Reading side-chain swaps in a nanobody against a viral ribonucleotide reductase

The target is a ribonucleoside-diphosphate reductase from a viral metagenome, or possibly one domain of it: MDALPRERLPHTREGVTRKLCLAGHEAYVTVNAYPDGRVGEMFMTLVGESGTEAQMYANAALQAASIALQYGAPLRSFVEHWRGTHADVCGFTGDTAMPSATGMLDLLAQWLQREWPEQASGASLPPPEREDNDGQSTD

The starting binder is a nanobody of 117 residues: QVQLQESGGGLVQPGGSLRLSCAASGFTISTATLRWYRQAPGEEREFVAFIMSVRGRINYADSVKGRFTISRDNGKNTLYLQMNSLKPEDTAVYFCVADIYYTPPSWGQGTQVTVSS

This is the structural model for those sequences.
Amino acid sequence: MDALPRERLPHTREGVTRKLCLAGHEAYVTVNAYPDGRVGEMFMTLVGESGTEAQMYANAALQAASIALQYGAPLRSFVEHWRGTHADVCGFTGDTAMPSATGMLDLLAQWLQREWPEQASGASLPPPEREDNDGQSTD
Amino acid sequence: QVQLQESGGGLVQPGGSLRLSCAASGFTISTATLRWYRQAPGEEREFVAFIMSVRGRINYADSVKGRFTISRDNGKNTLYLQMNSLKPEDTAVYFCVADIYYTPPSWGQGTQVTVSS
Repeated sequence: MDALPRERLPHTREGVTRKLCLAGHEAYVTVNAYPDGRVGEMFMTLVGESGTEAQMYANAALQAASIALQYGAPLRSFVEHWRGTHADVCGFTGDTAMPSATGMLDLLAQWLQREWPEQASGASLPPPEREDNDGQSTD
Repeated sequence: QVQLQESGGGLVQPGGSLRLSCAASGFTISTATLRWYRQAPGEEREFVAFIMSVRGRINYADSVKGRFTISRDNGKNTLYLQMNSLKPEDTAVYFCVADIYYTPPSWGQGTQVTVSS
């Protein structure tokens, strides 16, 4: 199976940076999108965690997710796996729209669902291109 | 059930203006991220503009920034594209596209815009 080409984001990128708070811990998440609004990369900085394994794993997870998005993976795949993840840092957020989370990745997933609901939500199975499937050969 | 119908295309001279409309039925447009795409003969479809469901964030392709304006009228359930300072390179079929929660994107049938002297 041929790999799809990677679609890199342009040199100048538009996106948002969001502060997430969970049980007194803080993170900054930056999400950048392609010009057409598809999410194409994400970064997360855990406040006060520079040089820690927690920050290292956050970097690795978001970098891997970003590369996968650029190869065409749906954002939903990551959000579904991150929602409900449990960690020792859990509890209240101070945000009435997302009042609690089971971990920082769960909170990130909740925020992604709110900000890009079409991309981050569970969708039906991909529709067929057409019911007649013109690309098939019959013998 | 979901339907999108573009209108407002036509023939216009360079420097002219057109306003495209996309009437939506089967869903409420304020709940969807809405986009305009265009396709010139022999070319791939090209992104033109979007307006997000969340907070109505807007963006444009570089080729149309400052000349085109995307907007919506939730009362009429209609998406618009105001196209000013039109150039021959804007000649294309213009499609509206709705990205709706829990469904694949829905495409309209397209409306032809021709910019020629």

Residues are numbered sequentially along each chain, without an antibody numbering scheme. Nothing here is measured: all structures and binding effects are computational predictions.

The site has two main parts. A target loop carrying Pro35, Asp36 and Gly37 meets the binder's Arg35, Tyr37, Phe47, Phe50, Met52 and Asn59. A largely helical stretch carrying Glu115, Pro117 and Glu118, followed by Ser121 and Gly122 in a loop, meets the binder's Thr33, Ser53, Val54, Arg55, Asp99, Tyr101 and Tyr102. Each round changes the binder and is compared with the baseline, the best design up to that point.

Does swapping Asn59 to Lys, in CDR2, strengthen or weaken the complex? It is predicted to weaken it greatly, so the baseline stands. Asn59 hydrogen-bonds to the backbone of the target's Pro35, whereas the Lys variant cannot be placed on the target with confidence. A backbone partner offers little freedom of position, and the short amide probably reaches it in a way that a long, charged side chain cannot.

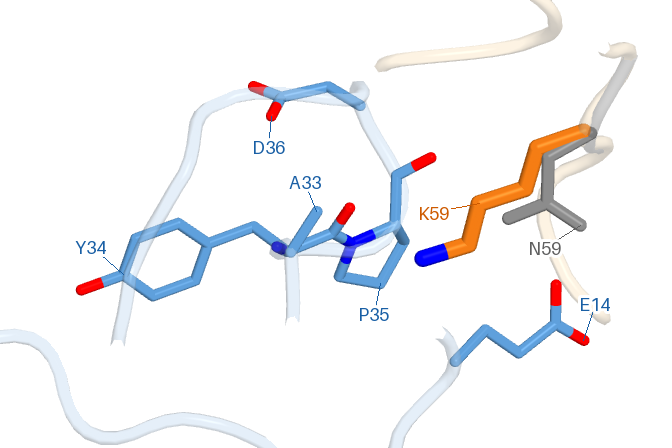
Asn59 to Lys, laid onto the earlier pose near the target's Tyr34, Pro35 and Asp36, with the old side chain gray, the new one orange and target residues blue. Dashes in these pictures mark polar contacts in a single prediction; the text goes by what most predictions agree on, which may be fewer bonds.

Is the interaction likely to be reinforced by Met52 to Ser in CDR2 together with Thr103 to Leu in CDR3? Yes, it is predicted to be reinforced, and both swaps enter the baseline. Met52 rests against the target's Gly37, while the smaller Ser makes no lasting contact. Position 103 makes none as either Thr or Leu. The contacts do not explain the gain, and neither swap can be credited alone.

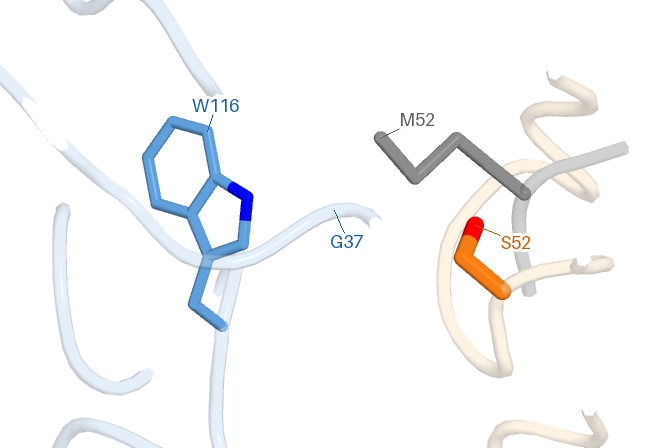
Met52 to Ser, with the target's Gly37 and Trp116.

If we change Tyr101 to Trp and Pro105 to Tyr, both in CDR3, do we lose affinity? Yes, predicted affinity falls sharply, and the pair is dropped. Tyr101 lies against the target's Pro117 and Ser121, and Pro105 has no consistent contact. With both replaced, no reliable binding arrangement emerges. The larger Trp ring may fit poorly, or losing the rigid proline may reshape the loop; this round cannot separate the two.

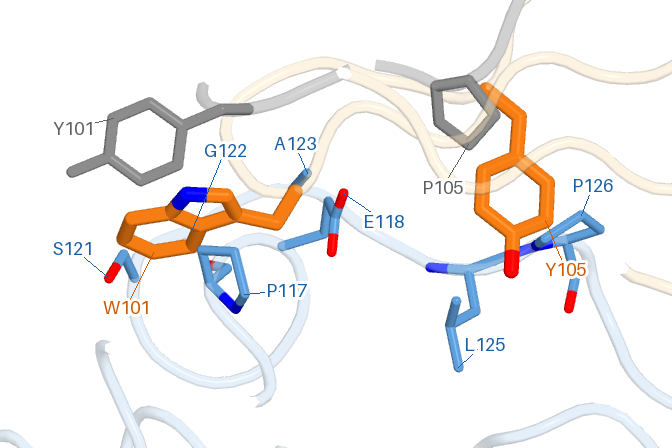
Tyr101 to Trp and Pro105 to Tyr, laid onto the earlier pose by the target's Pro117, Glu118, Ser121 and Gly122.

Does Arg55 to Gly in CDR2, combined with Tyr101 to Trp, strengthen or weaken the complex? The modelled complex is much weaker, and neither swap is kept. In the baseline, Arg55 forms a salt bridge with the target's Glu115 but also sits near the like-charged Arg18. Gly removes both the attraction and the repulsion, while Trp alters the ring facing Pro117 and Ser121. The variant's placement is uncertain. Trp101 is shared with the previous round, which makes it a suspect without isolating it.

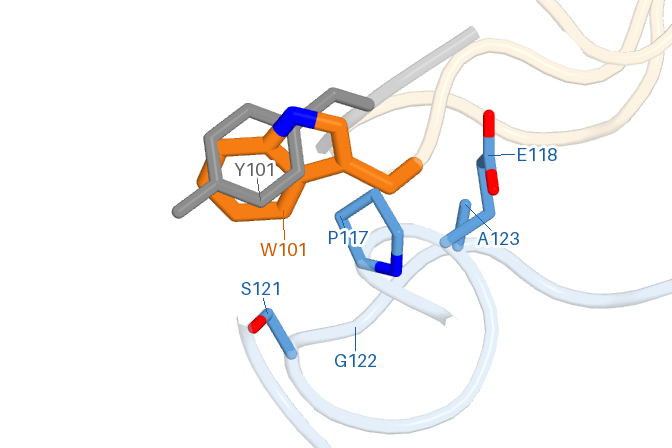
Tyr101 to Trp, laid onto the earlier pose beside the target's Pro117, Glu118 and Ser121.

Is the interaction likely to be reinforced by Ile100 to Val in CDR3? No, it is expected to stay about as it is, and Ile remains. Both side chains only graze the target's Glu118. Val is Ile shortened by one carbon, and that carbon apparently contributes little at the edge of the interface.

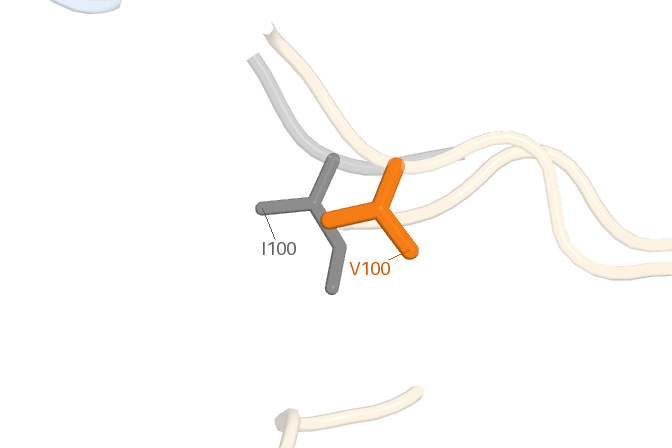
Ile100 to Val, with no target residue close enough to be drawn.

If we change Arg35 to Gln in CDR1, do we lose affinity? Yes, the predicted loss is large, so Arg stays. The binder's Arg35 donates a hydrogen bond to the backbone of the target's Asp36, and with Gln the binder finds no dependable position. Gln can also donate hydrogen bonds, but it is shorter and neutral. Reach, or positive charge near an acidic residue, probably matters here.

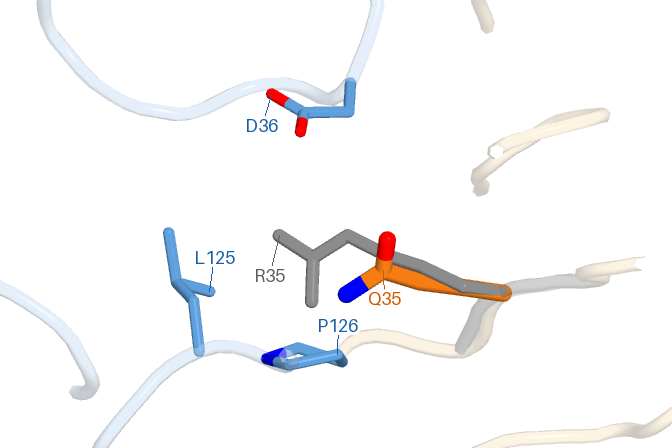
Arg35 to Gln, laid onto the earlier pose near the target's Asp36, Leu125 and Pro126.

Do Ser53 to Lys and Arg57 to Phe, both in CDR2, strengthen or weaken the complex? They are predicted to weaken it severely and are discarded. In the baseline, Ser53 hydrogen-bonds to the target's Glu118 and Arg57 forms a salt bridge with Glu115. The variant has no trustworthy docked structure. Lys might seem a natural partner for a glutamate, but it needs far more room than Ser, and Phe cannot pair with a charge. Either swap, or both, could be responsible.

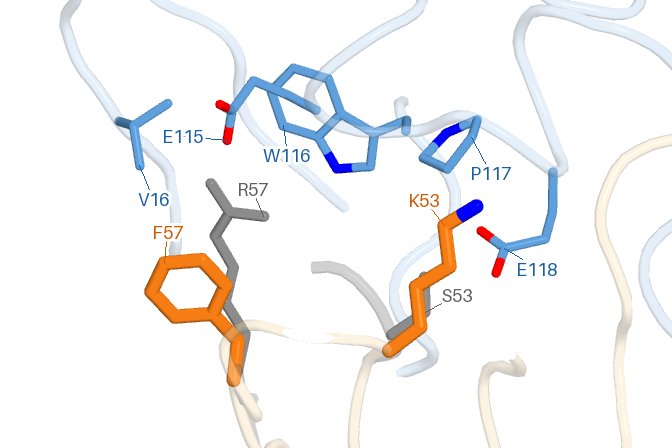
Ser53 to Lys and Arg57 to Phe, laid onto the earlier pose by the target's Val16, Glu115 and Glu118.

Is the interaction likely to be reinforced by Tyr101 to Lys? Yes, the prediction improves, and Lys101 joins the baseline. Lys lies against the target's Pro117 and Ser121 just as Tyr does, so an aromatic ring is not required. Its slender carbon chain may fit this surface more easily, and its positive charge may suit the nearby Glu118. No new salt bridge appears, however, so these reasons remain inferences.

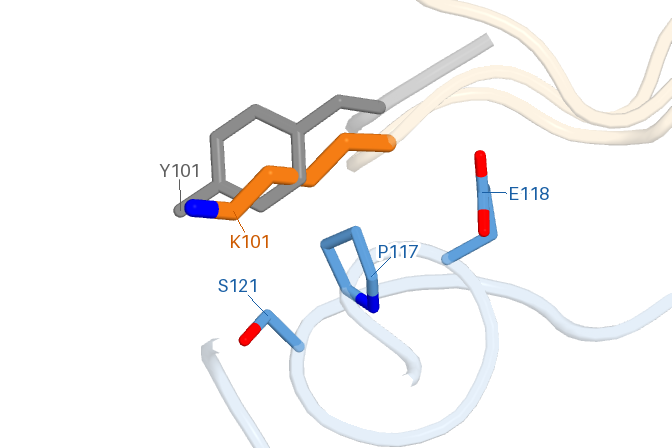
Tyr101 to Lys, with the target's Pro117, Glu118 and Ser121.

If we change Arg35 to Gln and Asn59 to Arg together, do we lose affinity? Yes, computed affinity drops steeply, and the baseline is unchanged. The binder's Arg35 bonds to the backbone of Asp36 and in this baseline also touches the target's Leu125, while Asn59 bonds to the backbone of Pro35. Without them, the model cannot settle on a complex. Gln35 is already damaging alone, so the effect of Arg59 is unknown, beyond its failure to make up for the loss.

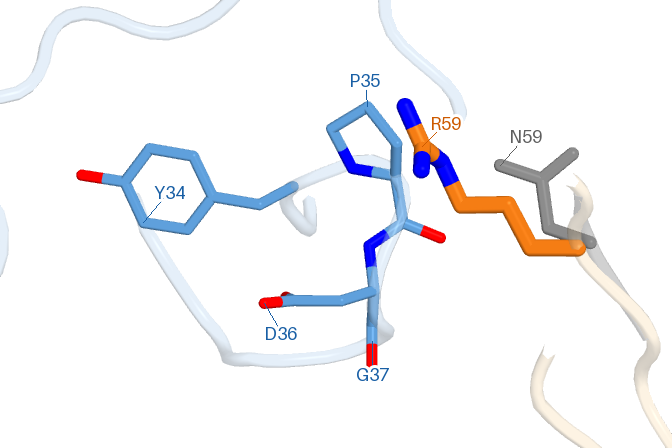
Asn59 to Arg, laid onto the earlier pose near the target's Pro35, Asp36 and Gly37.

Do Lys101 to Trp and Tyr102 to Arg, in CDR3, strengthen or weaken the complex? They weaken the predicted complex and are not carried forward. Trp still meets the target's Pro117 and Ser121, but where Tyr102 rests on Ser121, Arg only brushes Ser121 and Ala123. The binder also shifts, bringing its Arg55 close to the target's Arg18. Looser packing and charge repulsion could both contribute, though the cost cannot be assigned to one swap.

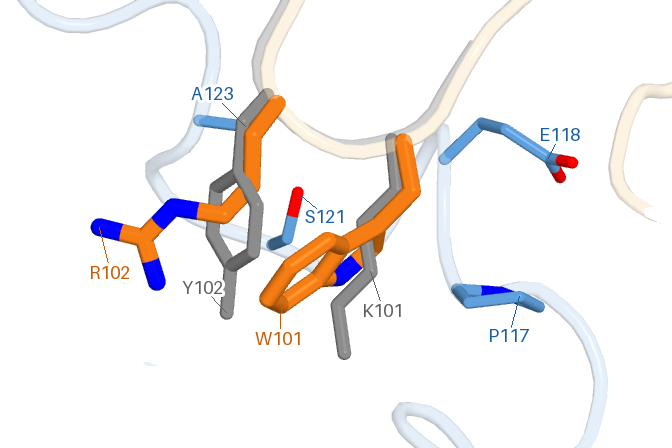
Lys101 to Trp and Tyr102 to Arg, with the old binder laid onto the new pose by the target's Pro117, Ser121 and Ala123.

Is the interaction likely to be reinforced by Arg55 to Gly on its own? No, it is predicted to be left much as it is, and Arg55 is retained. The salt bridge to the target's Glu115 disappears and the binder shifts, yet little is lost, perhaps because Arg57 can also pair with Glu115. This adds to the suspicion that Trp101 causes the loss when combined with Gly55, although that pair is tested on an earlier baseline.

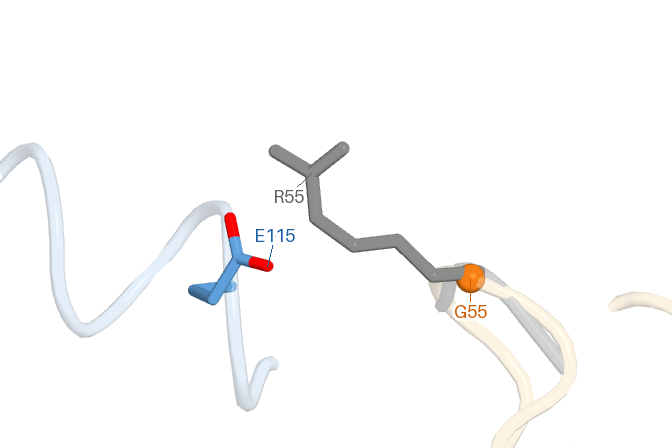
Arg55 to Gly, with the target's Glu115.

If we change Phe50 to Tyr in CDR2 and Ile100 to Leu in CDR3, do we lose affinity? No, we are predicted to gain it, and both swaps pass into the baseline. Tyr50 covers the target's Pro35, Asp36 and Gly37 as Phe does, and Leu100, like Ile, only skims Glu118. The added hydroxyl may suit this polar loop, but no new hydrogen bond is seen. The contacts leave the gain unexplained, and the credit belongs to the pair.

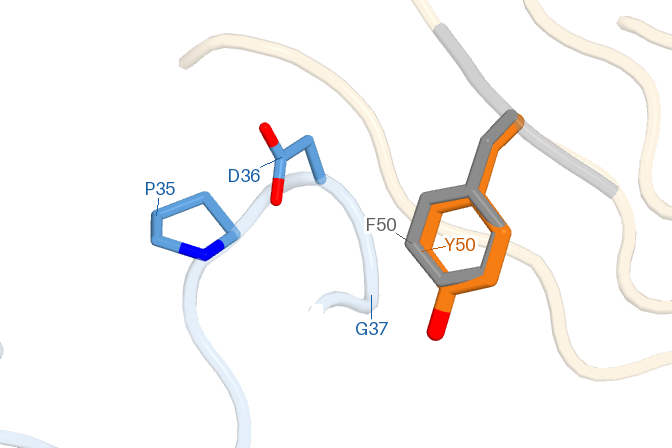
Phe50 to Tyr, with the target's Pro35, Asp36 and Gly37.

Does Arg35 to His strengthen or weaken the complex? It is expected to weaken it greatly, so Arg again stays. With His in place of the Arg that bonds to the backbone of the target's Asp36, no convincing complex is found. Like Gln, His is shorter than Arg, and it is mostly uncharged at neutral pH. Both results suggest that hydrogen-bonding ability is not enough without the length or charge of Arg.

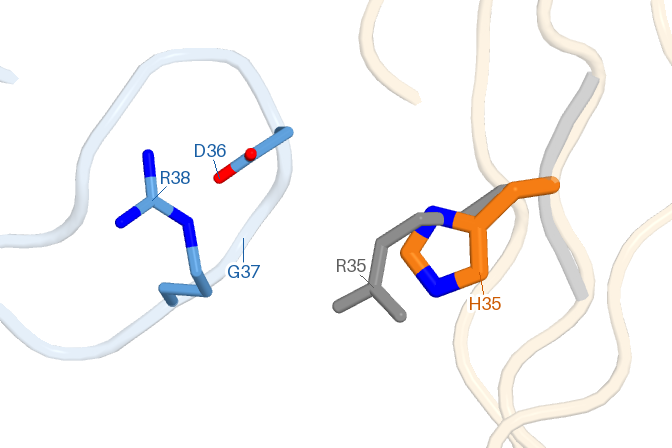
Arg35 to His, laid onto the earlier pose near the target's Asp36, Gly37 and Arg38.

Is the interaction likely to be reinforced by Ala32 to Pro in CDR1 with Val54 to Ile in CDR2? No, it is predicted to be badly undermined, and both are set aside. Locally little changes: position 32 still grazes the target's Glu118, and Ile54 sits on Glu115 and Pro117 as Val does. Elsewhere, Ser53 loses its hydrogen bond to Glu118, and Lys101 trades contact with Ser121 for Glu118. Proline's rigidity or the extra bulk of Ile may disturb these neighbors, which shows why a swap must be judged across the whole interface.

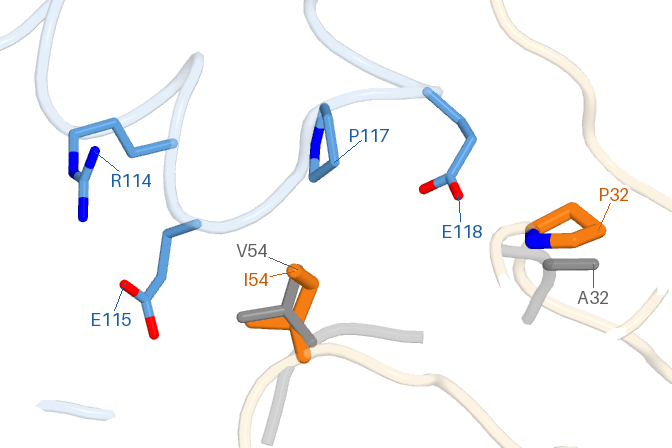
Ala32 to Pro and Val54 to Ile, with the target's Glu115, Pro117 and Glu118.

If we change Arg57 to Ser, do we lose affinity? Yes, modelled affinity falls, and Arg57 stays. Its salt bridge with the target's Glu115 is lost, and Ser makes no regular contact in its place. The binder shifts, and Lys101 comes away from Ser121. Arg55 is still present, so the two arginines do not appear interchangeable.

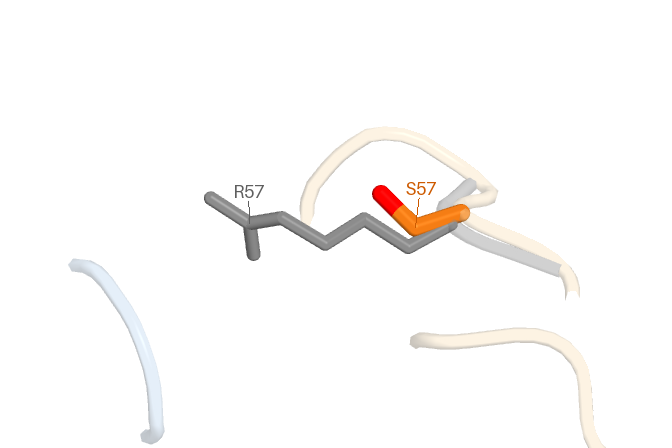
Arg57 to Ser, with the old binder laid onto the new pose and no target residue close enough to be drawn.

Does Arg57 to Phe alone strengthen or weaken the complex? It weakens it in the prediction and is not adopted. Phe gains a hydrophobic contact with the target's Val16 but gives up the salt bridge to Glu115. Since both a small polar residue and a large aromatic one fall short, the charge pairing is probably what counts. The milder loss here also hints that Lys53 contributes to the severe result of the earlier pair.

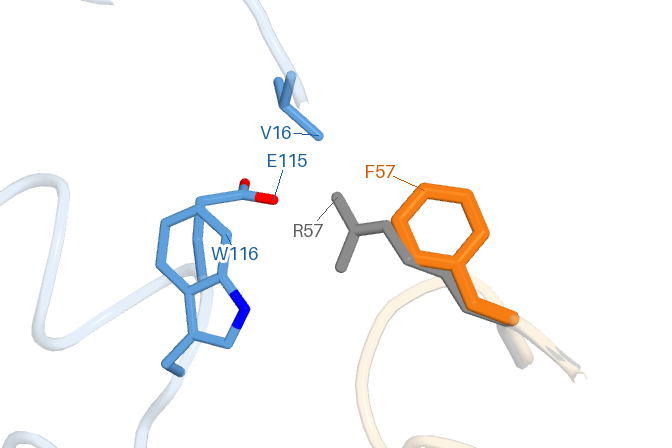
Arg57 to Phe, with the target's Val16, Glu115 and Trp116.

Is the interaction likely to be reinforced by Ser53 to Asn? No, it is computed to be strongly undermined, and Ser is kept. Asn still hydrogen-bonds to the target's Glu118, so the contacts do not account for the loss. A tight space that favors a small side chain is plausible and would also fit the result with Lys53.

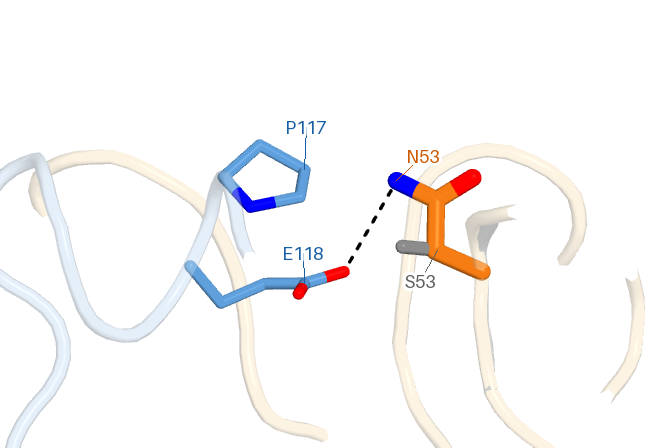
Ser53 to Asn, with the old binder laid onto the new pose beside the target's Pro117 and Glu118.

The best design overall carries Phe50 to Tyr, Met52 to Ser, Ile100 to Leu, Tyr101 to Lys and Thr103 to Leu. Its interface is modelled with confidence, and it is predicted to bind far better than the starting nanobody.

Its sequence is: QVQLQESGGGLVQPGGSLRLSCAASGFTISTATLRWYRQAPGEEREFVAYISSVRGRINYADSVKGRFTISRDNGKNTLYLQMNSLKPEDTAVYFCVADLKYLPPSWGQGTQVTVSS

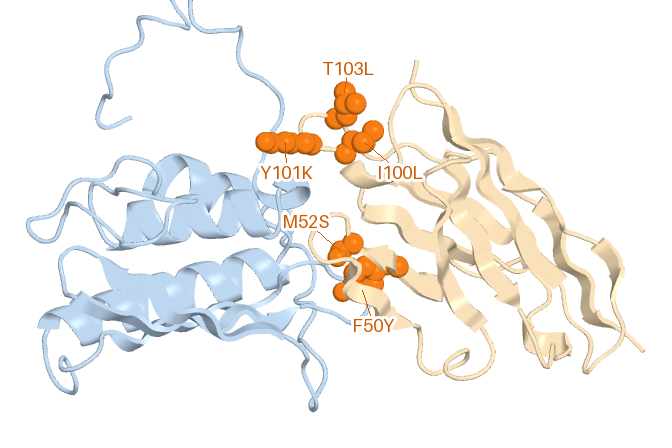
The whole final complex, with the target pale blue, the binder pale orange and the side chains that differ from the start as orange spheres.

At the target's Pro35 to Gly37 loop, the predictions favor a long, positive Arg at binder position 35 and a short amide, Asn, at 59, both bonding to backbone, with aromatic Phe47 and Tyr50 lying against the loop. At the helical stretch, they favor a small hydroxyl, Ser53, for Glu118 and a positive Arg57 for Glu115. Thr33 and Asp99 also meet Glu118, though neither is varied. Lys101 is preferred to Tyr over Pro117 and Ser121, with Val54 and Tyr102 completing the packing. Arg55 is dispensable, and position 100 tolerates modest aliphatic changes. Ser52 with Leu103, and Tyr50 with Leu100, are supported only as pairs.

The predictions argue against shortening and neutralizing Arg35, enlarging Ser53, putting Lys at 59 or removing the charge at 57. They also disfavor Pro32 combined with Ile54, and every tested combination containing Trp101.